# Point mutations in a minibinder against an RNA methyltransferase

The target is an RNA methyltransferase from the FCB group of bacteria.

Target sequence: MNISTPGYFGIGIECCKTWTNYGTLWRTAHILGASFVFLIGKKFQKSFTDTSKAWRSIPTYSYETVEDLYKNLPYSCPLIGIEMTDDAQPLETFTHPQQACYLLGSEDHGLSKKALELCHRKIRLRGEQSMNVAVAGSILMYHRIMQRSPISVDHEKK

Starting minibinder sequence: QNEFEKFIELMYELLLEDLEDLKEIKKEGGISKEDKKEIKEQAKTIKSQFKYLEKAIKEYSGGSSSEKIKSLRKKIKKKLKKLL

Predicted starting complex, target first:
Amino acid sequence: MNISTPGYFGIGIECCKTWTNYGTLWRTAHILGASFVFLIGKKFQKSFTDTSKAWRSIPTYSYETVEDLYKNLPYSCPLIGIEMTDDAQPLETFTHPQQACYLLGSEDHGLSKKALELCHRKIRLRGEQSMNVAVAGSILMYHRIMQRSPISVDHEKK
Amino acid sequence: QNEFEKFIELMYELLLEDLEDLKEIKKEGGISKEDKKEIKEQAKTIKSQFKYLEKAIKEYSGGSSSEKIKSLRKKIKKKLKKLL
Repeated sequence: MNISTPGYFGIGIECCKTWTNYGTLWRTAHILGASFVFLIGKKFQKSFTDTSKAWRSIPTYSYETVEDLYKNLPYSCPLIGIEMTDDAQPLETFTHPQQACYLLGSEDHGLSKKALELCHRKIRLRGEQSMNVAVAGSILMYHRIMQRSPISVDHEKK
Repeated sequence: QNEFEKFIELMYELLLEDLEDLKEIKKEGGISKEDKKEIKEQAKTIKSQFKYLEKAIKEYSGGSSSEKIKSLRKKIKKKLKKLL
């Protein structure tokens, strides 16, 4: 009997200003089963308080540009951006592929023009006002986990 | 829904842990002016995360009457007041 797993996915942020958001996102990525996390345009550094110790157990990558990230994606792993444009699919109806790389934009500028050009697909979340990137990413991952559980949690109770 | 509420509880617990860690660091002697500024900046970010979580539970579930969520919200608000 084959049991589906949540699949392979990564998540990261393009040019976030606040290291605390990286820490929060990294911890939830670890808890929710992401295969890797990444930064674009910044090198990873510990926050002063090191409140993110748990996330050190998940592979972390730094890329200088979104093009560098794109070149390193596996063949069947789409780049999926979180964006508020009309052509972004609502999260509620989005079907998460088995392999995915999720890219969040900064809270101030969203995704860069180049990032938008490279994204294979785009998702938008509800709420039009201030979005916290770390929480938005965590909600996205939660939705993926609930959708890609091959057997309803209520039915299986494993 | 109950599963989304459990996710929100997890998120609130993570925020509360961060706030407790900041409180402990603030109590240590010898922290610099720059360190005090950094603690405030981190608390502001956690406040932003908290506000967005409050909106998310309304947007995706219409709110919550969970006593655990109410208790966690109280603790987070109290810690934020002391740090900010």

All structures and all statements about binding below come from computation, not from laboratory measurement.

## D18T

In helix 1 of the starting binder, D18 forms a salt bridge with target R27. Replacing it with threonine is predicted to weaken binding greatly.

T18 still hydrogen-bonds to R27, and binder D21 picks up a salt bridge with that arginine, but binder Q42 and E59 lose their hydrogen bonds to the target. A neutral side chain probably cannot replace a carboxylate beside this positive charge, and threonine is also a poor helix former. D18 stays.

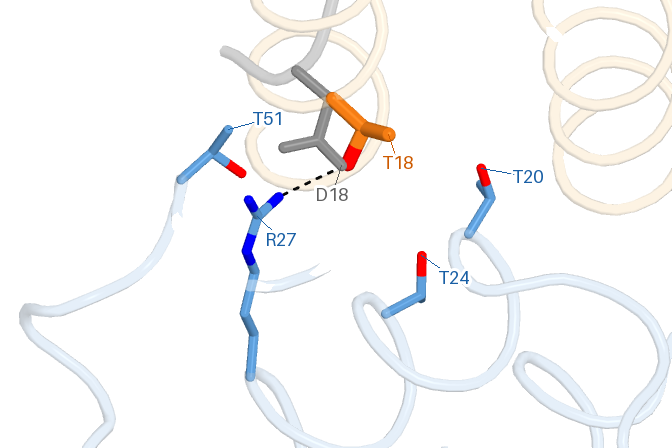
D18T with target T20, T24, R27 and T51, showing the old side chain in gray, the new one in orange and target residues in blue. These views use one predicted model apiece and draw its polar contacts as dashes; the text counts only contacts that most of the models share.

## L53F

Binder L53, in helix 2, rests against target V135. With phenylalanine here, the design is a much poorer predicted binder than the start.

F53 still meets V135, but other helix 2 contacts disappear: binder Q42 with target T49, binder S48 with target N132, and binder Y52 with target A136. The ring may be too bulky to let the helix sit closely, and leucine is retained.

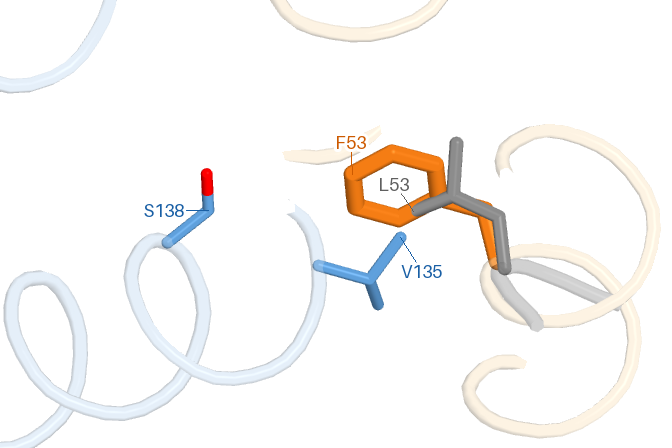
L53F beside target V135 and S138.

## E3F

Near the start of helix 1, binder E3 lies against target M146 and makes a backbone hydrogen bond with target Y142. The predicted effect of phenylalanine at this position is negative.

F3 touches target Y142, I145 and M146, and binder Y60 reaches target I139. However, the backbone hydrogen bond is gone, as is the contact between binder D21 and target T51. Extra hydrophobic contact here apparently does not pay for accommodating a large ring. The starting design remains the best so far.

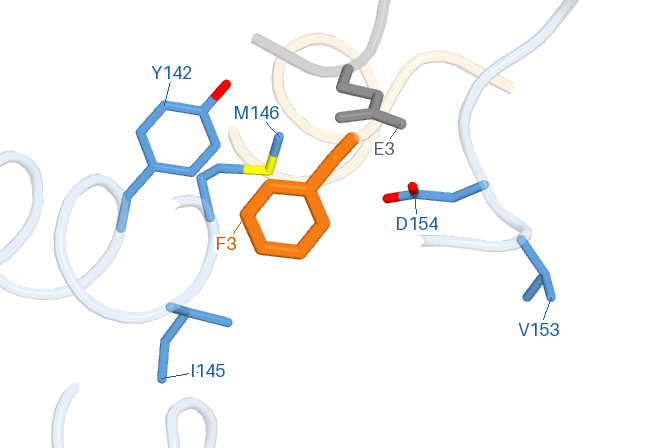
E3F with target Y142, I145, M146, V153 and D154.

## M11Q

Binder M11 extends from helix 1 to pack against target T28 and S138. Glutamine in its place is predicted to destabilize the complex.

Q11 hydrogen-bonds to both residues, and binder D18 gains a hydrogen bond to target T24, while binder D21, Q42 and Y52 each give up a contact. Although the target residues carry hydroxyl groups, the site seems to prefer nonpolar packing, perhaps because burying an amide costs more than its hydrogen bonds return. Methionine stays.

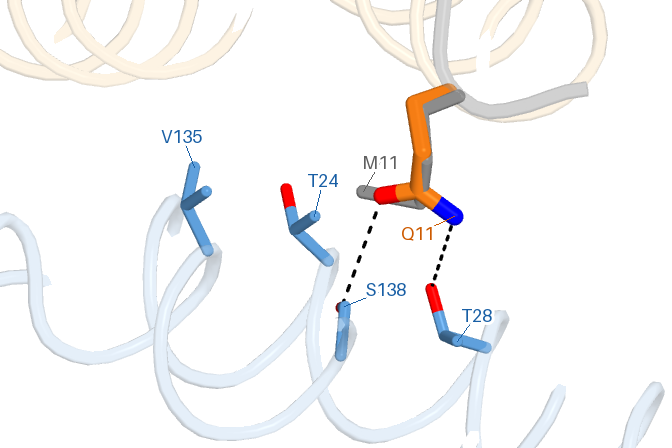
M11Q among target T24, T28, V135 and S138.

## E59I

In helix 2, binder E59 lies along target R126 and makes a backbone hydrogen bond with it. Changing it to isoleucine leaves predicted binding about the same.

I59 keeps the packing but not the hydrogen bond, which suggests that neither that bond nor the negative charge is essential. The mutation is not carried forward.

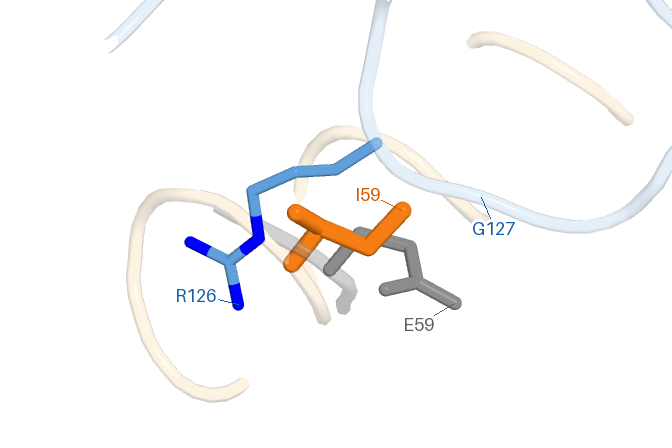
E59I next to target R126 and G127.

## L22M

Binder L22, in helix 1, contacts T49 in a target loop. The methionine variant is a poorer predicted binder than the starting design.

M22 makes no consistent contact with the target. Its more flexible chain may be less suited than branched leucine to holding a position against the loop, so L22 is kept.

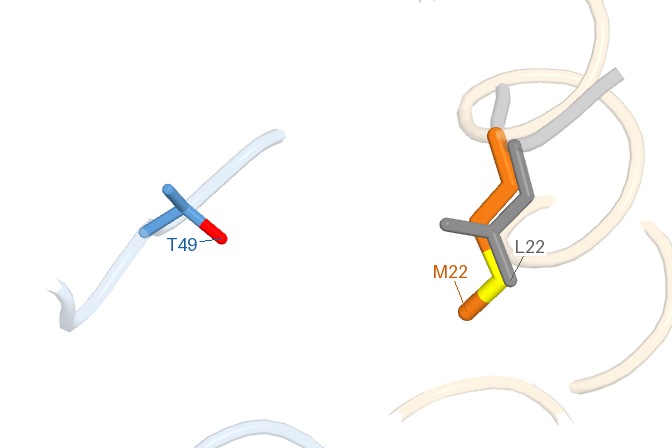
L22M near target T49.

## I46Q

Binder I46 sits in helix 2 and only grazes target T20. Mutation to glutamine is predicted to weaken binding.

Q46 packs against T20 more fully, so the contacts do not explain the result. One possibility is that isoleucine supports the binder's own hydrophobic core. The starting design is still the best so far.

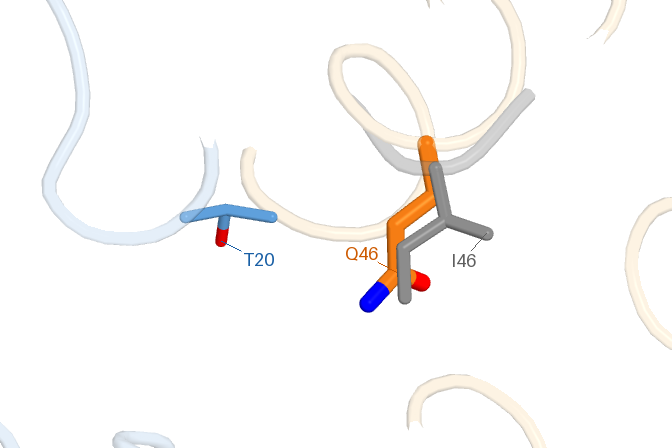
I46Q beside target T20.

## F7S

The ring of binder F7, in helix 1, lies against target S138, I139 and Y142. With serine substituted, the predicted effect is strongly negative.

The variant cannot be placed on the target with confidence, so its contacts are uncertain. A small polar side chain would leave this largely hydrophobic patch uncovered, which suggests that F7 anchors the helix. The mutation is discarded.

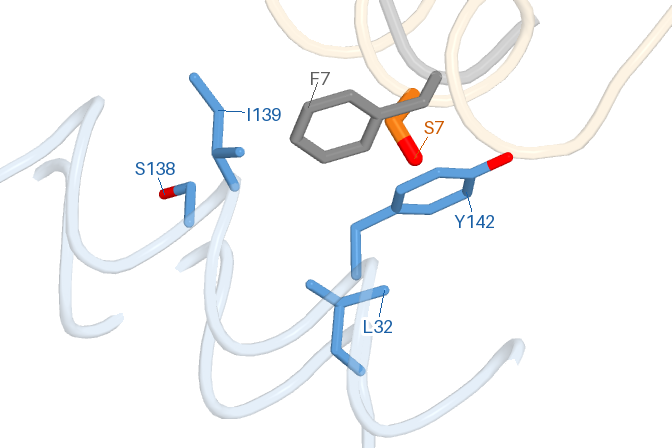
F7S, laid onto the earlier design's pose, with target L32, S138, I139 and Y142.

## L14F

Binder L14, in helix 1, packs against target R27 and I31. Phenylalanine at this position is predicted to strengthen binding.

F14 keeps both contacts and adds target T28. Elsewhere, binder F7 reaches target L32, binder T45 hydrogen-bonds to target T18, and binder Q42 trades its hydrogen bond with target T49 for one with the backbone of target T20. The broader ring probably covers the surface from the arginine's aliphatic stem to I31 more completely. The L14F variant becomes the best design so far and the basis for the next mutation.

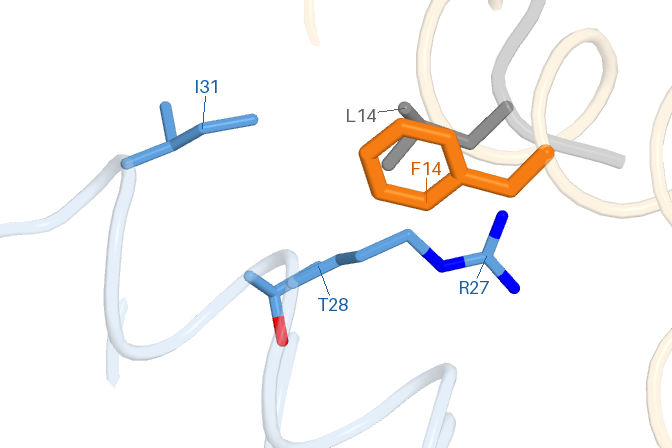
L14F against target R27, T28 and I31.

## Y60F

Binder Y60, in helix 2, touches target E92 and R126 and hydrogen-bonds to the R126 backbone. Phenylalanine, which lacks only the hydroxyl, has an essentially neutral predicted effect relative to the L14F design.

F60 packs against target I139 instead, and binder E3 loses touch with target M146. The new hydrophobic contact may offset what is lost. Tyrosine is retained.

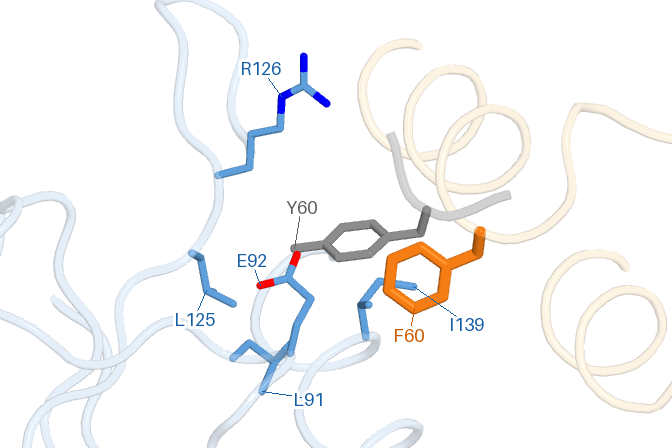
Y60F with target L91, E92, L125, R126 and I139.

## Q49S

From helix 2, binder Q49 hydrogen-bonds to target N21 and T24 and packs against target T24, N132 and V135. Shortening it to serine is predicted to destabilize the complex severely.

No reliable binding arrangement emerges for this variant. Serine is polar too, but is probably too short to reach the same partners or fill the space between them. Q49 stays.

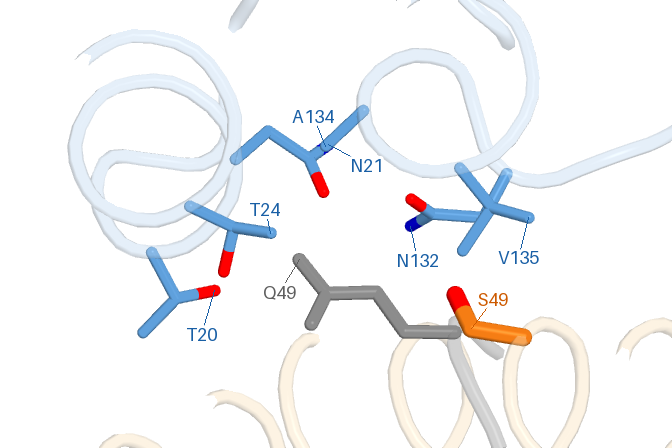
Q49S with target T20, N21, T24, N132, A134 and V135.

## F14N

In the best design so far, binder F14 covers target R27, T28 and I31. Asparagine here makes a far poorer predicted binder.

N14 contacts only R27, through packing and a backbone hydrogen bond. Binder F7 also leaves target L32, binder M11 leaves target V135, and binder Q42 loses its bond to the backbone of target T20. A short amide is likely a poor substitute for a broad nonpolar face, and the mutation is dropped.

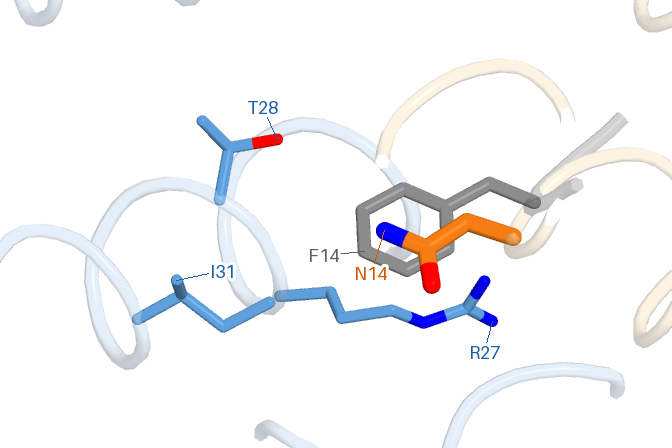
F14N near target R27, T28 and I31.

## F14T

The same binder ring, F14, which spans target R27, T28 and I31, is changed to threonine. The predicted effect is negative, and large.

T14 touches target T24 and R27 but misses T28 and I31. Binder D18, D21 and Y52 gain polar interactions, while binder M11 and T45 lose contacts. The order at position 14, with phenylalanine ahead of leucine and both small polar residues well behind phenylalanine, suggests a need for hydrophobic bulk that reaches target I31. F14 is kept.

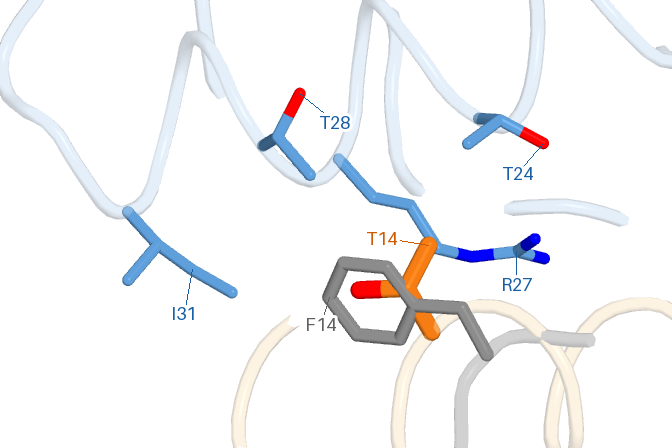
F14T with target T24, R27, T28 and I31.

## E3A

In the L14F design, binder E3 rests against target M146. Trimming it to alanine is predicted to stabilize the complex.

A3 merely brushes target Y142. In helix 2, binder Y52 gains a hydrogen bond to the backbone of target R126 and a contact with target G127. The contacts at position 3 do not explain the improvement. Since phenylalanine fared worse than glutamate in the starting design, a small, helix-favoring residue may simply let the binder settle more easily. The design carrying L14F and E3A is now the best so far.

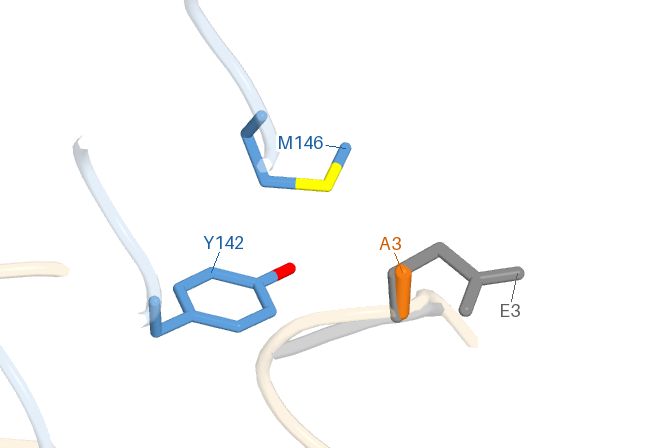
E3A near target Y142 and M146.

## Q1S

Binder Q1, in the loop at the N-terminus, has no persistent contact with the target. A serine there is predicted to weaken binding relative to the best design so far.

S1 makes no lasting contact either, and the only gain is distant, between binder Q42 and target W19. The contacts leave this outcome unexplained. Glutamine stays.

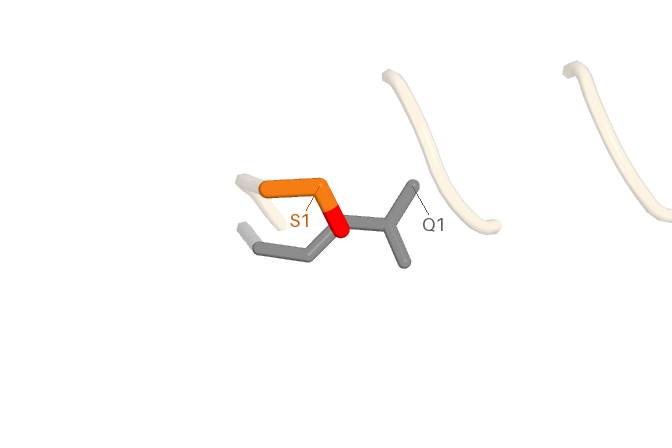
Q1S, with no target residue close enough to be drawn.

## F7L

In the best design so far, binder F7 contacts target T28, L32, S138 and Y142. The leucine variant is a poorer predicted binder.

L7 reaches only Y142. Binder Y52 also loses its interactions with target R126 and G127, and binder Y60 leaves target E92. Taken with the larger predicted loss for serine, this suggests that hydrophobicity helps but that spanning the patch takes the ring's size and shape. F7 is retained.

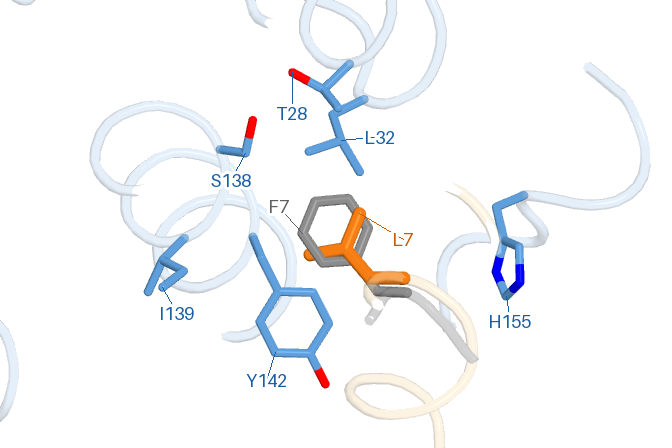
F7L with target T28, L32, S138, I139, Y142 and H155.

## The final design

The best design overall carries E3A and L14F. It is a better predicted binder than the start, and its interface is modelled with confidence.

Final sequence: QNAFEKFIELMYEFLLEDLEDLKEIKKEGGISKEDKKEIKEQAKTIKSQFKYLEKAIKEYSGGSSSEKIKSLRKKIKKKLKKLL

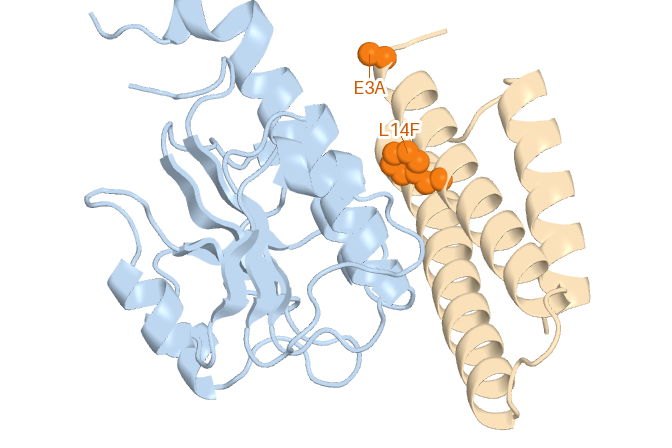
The final complex, with the target in pale blue, the binder in pale orange and the side chains that differ from the start as orange spheres.

## What the predictions favor

On binder helix 1, the predictions favor a nonpolar face with large aromatic side chains at positions 7 and 14. F7 spans target T28, L32, S138 and Y142, and F14 covers target R27, T28 and I31. Between them, methionine at 11 is preferred to glutamine. Target R27 pairs with binder E17 and D18, and aspartate is strongly favored over threonine at 18. Leucine is preferred to methionine at 22, and a small residue suits position 3.

On helix 2, the predictions favor the long polar side chain of Q49, which bonds to target N21 and T24, along with leucine at 53 against target V135 and isoleucine at 46. Binder Y52 lies across the target from R126 to A136, and binder Q42, T45 and S48 add contacts, though none of these is tested by mutation. Positions 59 and 60 tolerate the hydrophobic replacements tried.

The predictions argue against shrinking binder residues 7, 14 or 49, putting polar groups at 11 or 46, and adding rings at 3 or 53. New hydrogen bonds or extra contacts do not by themselves make a better predicted binder.